# Nanobody design against an Oscillospiraceae eL8/eL30/eS12/Gadd45 domain protein

The target is a ribosomal protein eL8/eL30/eS12/Gadd45 domain-containing protein from Oscillospiraceae, and the sequence used may be a single domain of it. The binder is a 116-residue nanobody (VHH), numbered sequentially rather than by an antibody scheme. Every structure and binding outcome here is computed, and none is measured.

Target sequence: MRFMMRWKRLCRSLPVSRRDQIMPDAAENRLTASLTMCRKAGKLLLGFDAVKDAVGQGNVKCILLASDVSPKTEKEIRFYAEQVPVRKLPLSMDTLKQFFRKRTAVFGICEDGFAAKLLTLVPESTE

Starting nanobody: QVQLVESGGGLVRTGGSLRLSCAASGSISRIYLTKWYRQAPGLQREWIATIIGYESKTYASSVEGRFTGSRENEETVYLYLNNLEPEDTAVYYCEVFDVDNDEWYWGQGTQVTVSS

The site centres on the target's helical face from N29 to K40 and a helical patch at Q98 and F99, with R101, K117 and the loop around P24 at its margins. The starting nanobody meets it with all three CDRs and some framework residues. Each mutant is made from, and compared with, the best design so far, called the incumbent. Mutations always refer to the binder.

## 1. S56D

S56D comes out far behind in the prediction. S56, in CDR2, only grazes target R101, and with aspartate there the complex has no reliable pose. An acid near an arginine might look attractive, and so faint an original contact does not explain the loss.

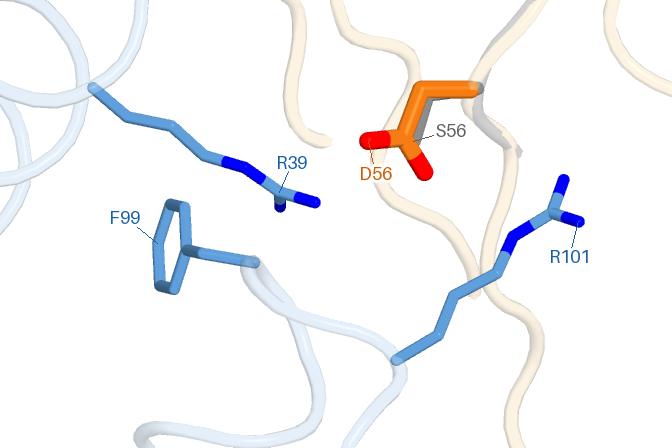
S56D is overlaid on the earlier pose near target R39, F99 and R101, with the old side chain gray, the new one orange and target residues blue. Here and below, any dashes link polar atoms that lie close in one sampled model; a bond that most other predictions lack is treated as absent in the text.

## 2. F97Y

With F97Y, predicted affinity increases. This CDR3 ring lies against target A33 and M37 both before and after, although the pose shifts. Tyrosine keeps the aromatic surface that suits these nonpolar side chains, but its hydroxyl shows no new hydrogen bond, so the contacts leave the gain unexplained. The mutant becomes the incumbent.

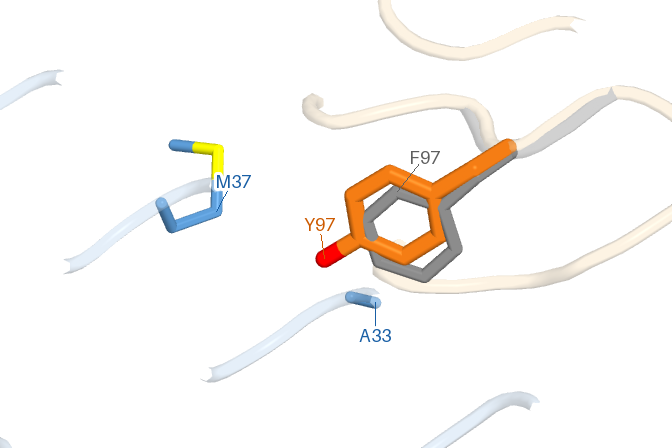
F97Y is shown with target A33 and M37, the old binder overlaid on the new pose.

## 3. Y32M+S56W+V99E

The predicted effect of Y32M+S56W+V99E is strongly negative. In the incumbent, Y32 of CDR1 rests on target M37 and K40, V99 of CDR3 also touches M37, and S56 has no lasting contact. The mutant cannot be placed with confidence. Putting a charge where valine met methionine may be costly, but no single mutation can be blamed.

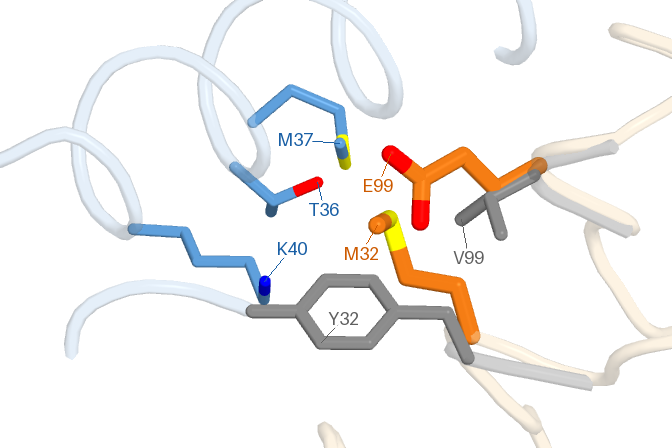
Y32M and V99E are overlaid on the earlier pose beside target T36, M37 and K40.

## 4. Y32E

Y32E is predicted to be neutral. In a shifted pose, glutamate still packs against target M37 and forms a salt bridge with K40, which tyrosine only leaned on. The charge pair plausibly makes up for the lost ring. The incumbent keeps Y32.

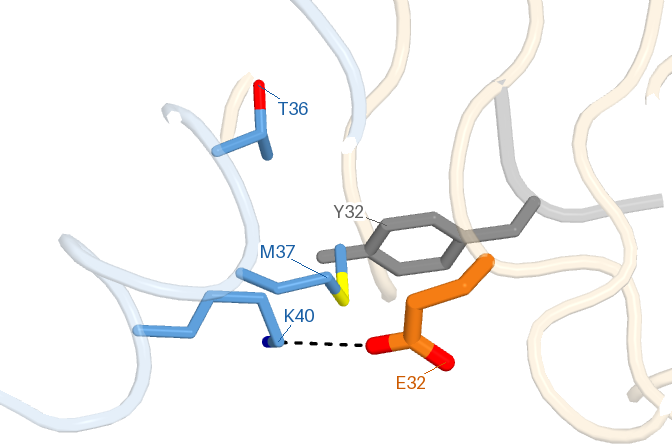
Y32E is shown with target T36, M37 and K40.

## 5. L33W

Predicted affinity decreases sharply with L33W. The CDR1 leucine sits against target T36 and F99, between the two helical parts of the site, and the mutant yields no dependable pose. The much larger indole may be hard to accommodate with the surrounding binder residues as they stand.

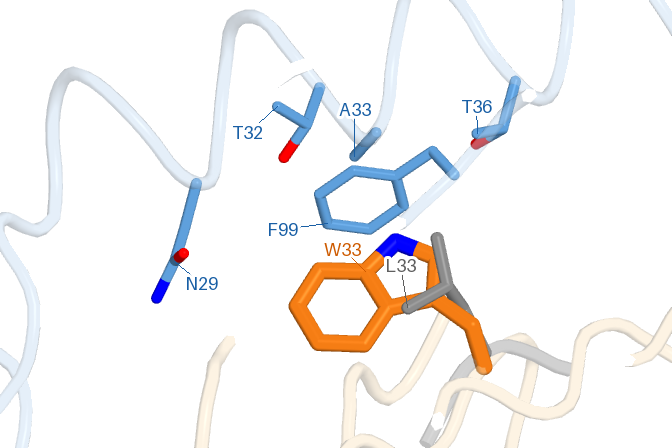
L33W is shown among target N29, T32, A33, T36 and F99.

## 6. L33Q

L33Q is predicted to be highly deleterious. Leucine's packing on target T36 and F99 gives way to an uncertain binding mode. Glutamine is similar in size but polar, which suggests that the spot beside F99 prefers a hydrophobic side chain. The incumbent is retained.

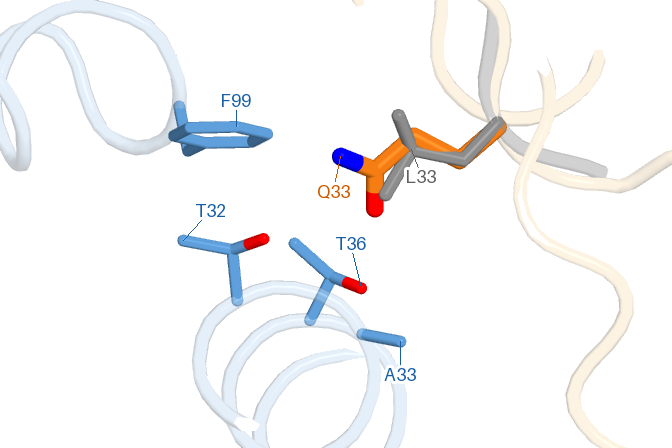
L33Q is overlaid on the earlier pose with target T32, A33, T36 and F99.

## 7. D102W

For D102W, the predicted effect is large and negative. D102, in CDR3, forms a salt bridge with target K117. Tryptophan cannot supply that charge, and the prediction settles on no clear pose, so the cost of losing the acid cannot be separated from that of adding bulk.

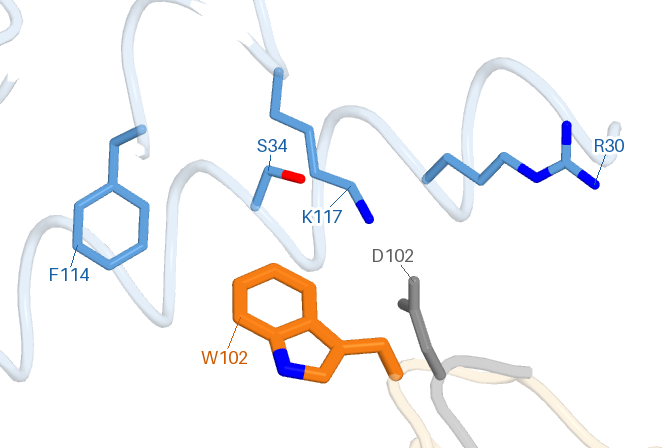
D102W is shown near target R30, S34, F114 and K117.

## 8. D102L

D102L also comes out far behind in the prediction. Leucine likewise removes the charge that pairs with target K117, and no trustworthy complex emerges. In this incumbent, a smaller hydrophobic group appears to be no better a substitute for the acid.

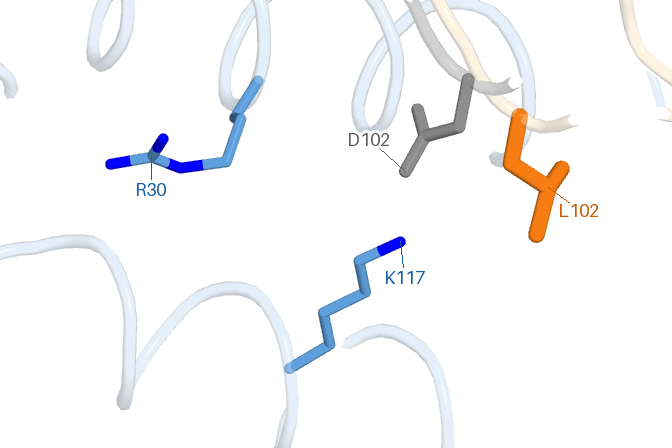
D102L is shown with target R30 and K117.

## 9. K35I

K35I brings a steep decrease in predicted affinity. The CDR1 lysine hydrogen-bonds to target N29 and packs against F99, whereas the isoleucine mutant has no well-defined pose. Lysine offers a long nonpolar stem and a polar tip, and a short, branched hydrocarbon probably cannot do both jobs.

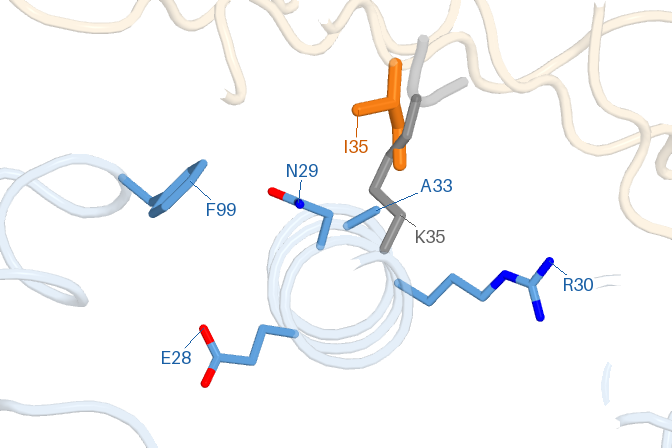
K35I is shown with target E28, N29, R30, A33 and F99.

## 10. L33I+Y97I+W104H

L33I+Y97I+W104H is predicted to be strongly deleterious. In the incumbent, L33 contacts target T36 and F99, and Y97 covers A33 and M37. W104 of CDR3 lies on target N29 and A33 and hydrogen-bonds to the N29 backbone. The mutant loses any convincing pose. Reshaping so much of the surface facing one helix may be too disruptive, though the individual effects are unknown.

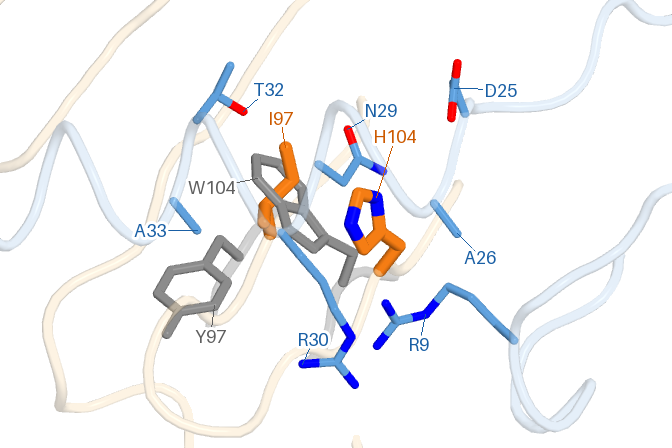
W104H and Y97I are overlaid on the earlier pose near target N29, R30, T32 and A33.

## 11. D102G

With D102G, predicted affinity decreases. The salt bridge to target K117 disappears, the pose shifts, and glycine makes no persistent contact. The bridge therefore seems useful in this incumbent. A pose survives without it, however, so its loss may not fully explain the larger setbacks with tryptophan and leucine. D102 is retained.

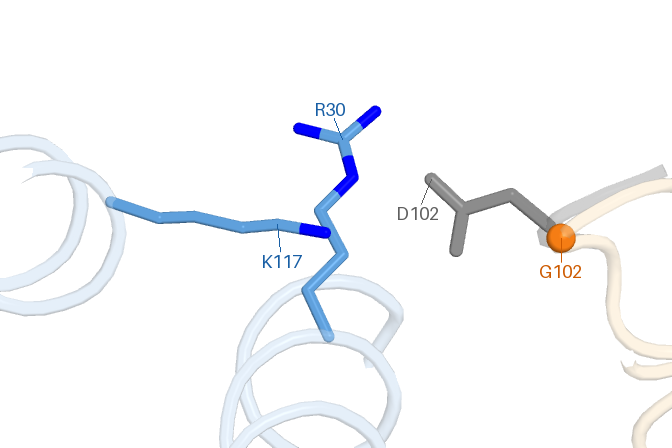
D102G is shown with target R30 and K117.

## 12. W104S

W104S comes out ahead in the prediction. Serine gives up tryptophan's packing on target N29 and A33 but still hydrogen-bonds to N29, and the nanobody resettles. Binder Y32 gains packing on target A33 and a hydrogen bond to T36 while leaving K40. Binder L33 trades target T36 for N29, and binder K35 loses its hydrogen bond to N29. Binder D102 now pairs with target R30.

Removing the indole may let CDR1 sit more favorably on the helix. This mutant, carrying F97Y+W104S, becomes the incumbent.

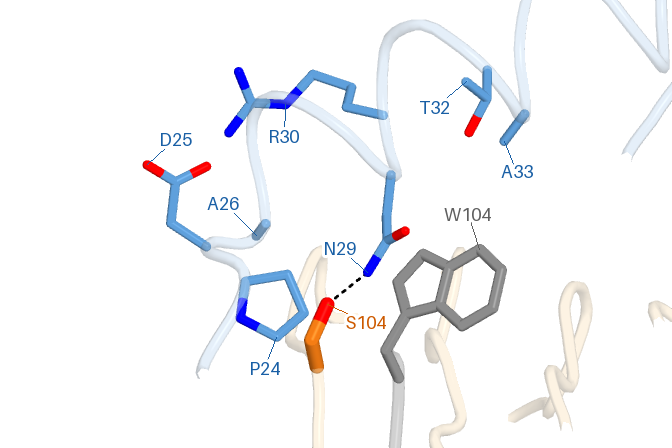
W104S is shown with target P24, D25, A26, N29, R30, T32 and A33.

## 13. Y32E+L33W+D102W

The predicted effect of Y32E+L33W+D102W is positive, and the pose shifts again. Binder E32 keeps tyrosine's contacts with target A33 and M37 and its hydrogen bond to T36, adding a hydrogen bond to the M37 backbone and a salt bridge with K40. Binder W33 retains leucine's packing on target N29, A33 and F99 and adds a hydrogen bond to T32. Binder W102 gives up the salt bridge with target R30, but packs on R30 and K117 and makes a backbone hydrogen bond to R30. An indole suits the long hydrocarbon stems of these basic residues.

Tried singly before W104S, Y32E is neutral in the prediction and each tryptophan is highly deleterious. The smaller residue at binder position 104 may make room for them, or the three mutations may depend on one another. None can be credited alone, and all are carried into the new incumbent.

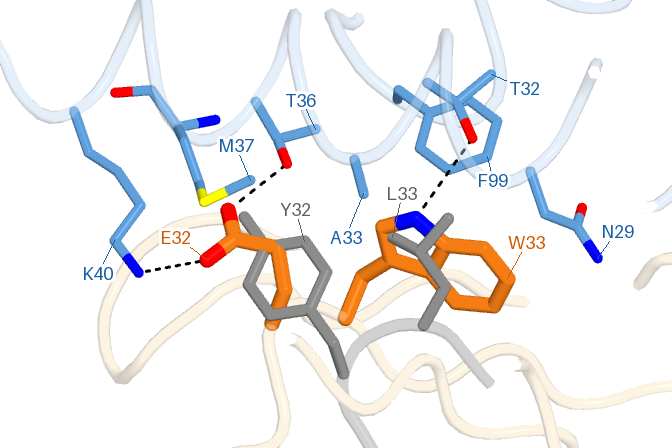
L33W and Y32E are shown with target N29, T32, A33, T36, M37, K40 and F99.

## 14. T50S+K57R+Y97H

Predicted affinity decreases greatly with T50S+K57R+Y97H. In CDR2 of the incumbent, T50 hydrogen-bonds to the target Q98 backbone and touches F99, while K57 makes a backbone hydrogen bond to R101. Y97 by now lies on target N29, R30 and A33. The substitutions look conservative, yet the mutant's placement is unresolved. Losing threonine's methyl group or shrinking the ring could weaken packing, but these effects are not separated.

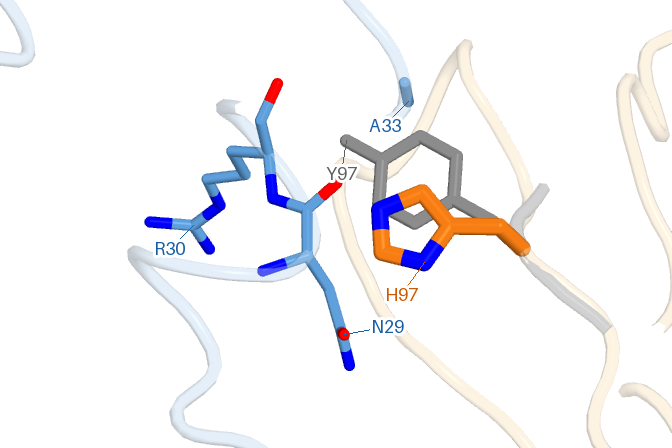
Y97H is overlaid on the earlier pose with target N29, R30 and A33.

## 15. I52F

I52F is predicted to be severely deleterious. The CDR2 isoleucine nestles against target T36 and F99, and with phenylalanine no credible pose remains. Both side chains are hydrophobic, so the size and shape of the ring are the likelier problem. I52 stays.

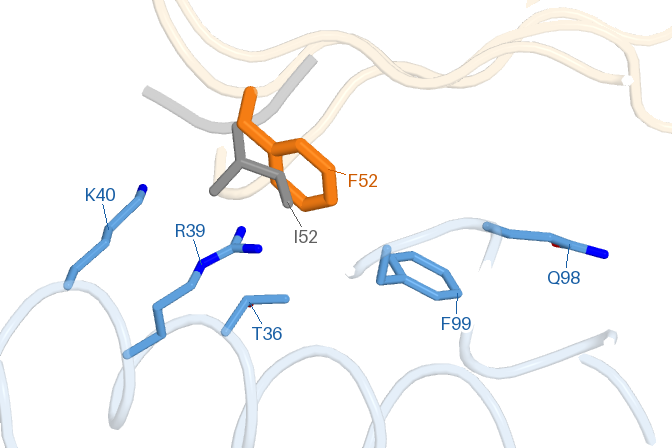
I52F is shown with target T36, R39, K40, Q98 and F99.

## The final design

The best design is mutant 13, which differs from the start by Y32E+L33W+F97Y+D102W+W104S. It comes out far ahead of the starting nanobody in the prediction, with a confidently modelled interface.

Final nanobody: QVQLVESGGGLVRTGGSLRLSCAASGSISRIEWTKWYRQAPGLQREWIATIIGYESKTYASSVEGRFTGSRENEETVYLYLNNLEPEDTAVYYCEVYDVDNWESYWGQGTQVTVSS

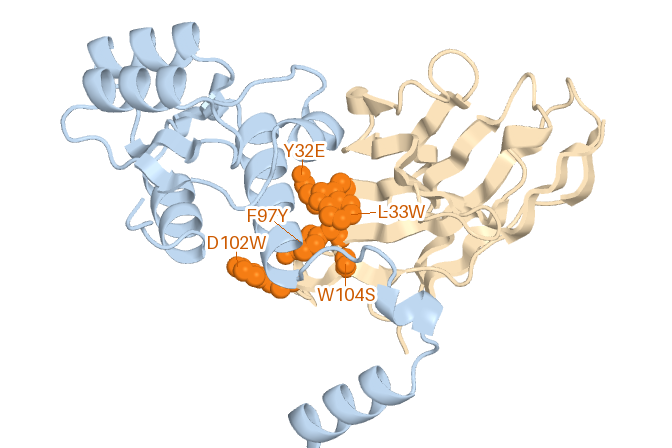
The final complex has the target in pale blue, the binder in pale orange and the side chains that differ from the start as orange spheres.

## What the target wants

Along the target's N29 to K40 helix, the predictions favor packing combined with hydrogen bonds. At binder position 97 they prefer tyrosine to phenylalanine, and at 104 a small serine, which joins binder E95 in bonding to target N29. Position 32 accepts tyrosine or a glutamate that pairs with target K40, while binder V99 covers M37.

Around target Q98 and F99, the predictions favor keeping the binder's long, polar-tipped K35, which ends up bonded to Q98, and its compact, hydrophobic I52. Binder W47, T50, K57 and T58 complete this patch and reach target R101, though none is tested alone.

Binder positions 33 and 102 depend on context. With tryptophan at 104, leucine and aspartate are favored. With serine at 104 and glutamate at 32, the predictions favor the pair of tryptophans, one against target F99 and the other on R30 and K117.

The predictions argue against glutamine at binder position 33, isoleucine at 35, phenylalanine at 52 and aspartate at 56, and against removing the acid at 102 on its own while W104 remains. They also show that a mutation disfavored in one pose can be worth revisiting once its neighbors change.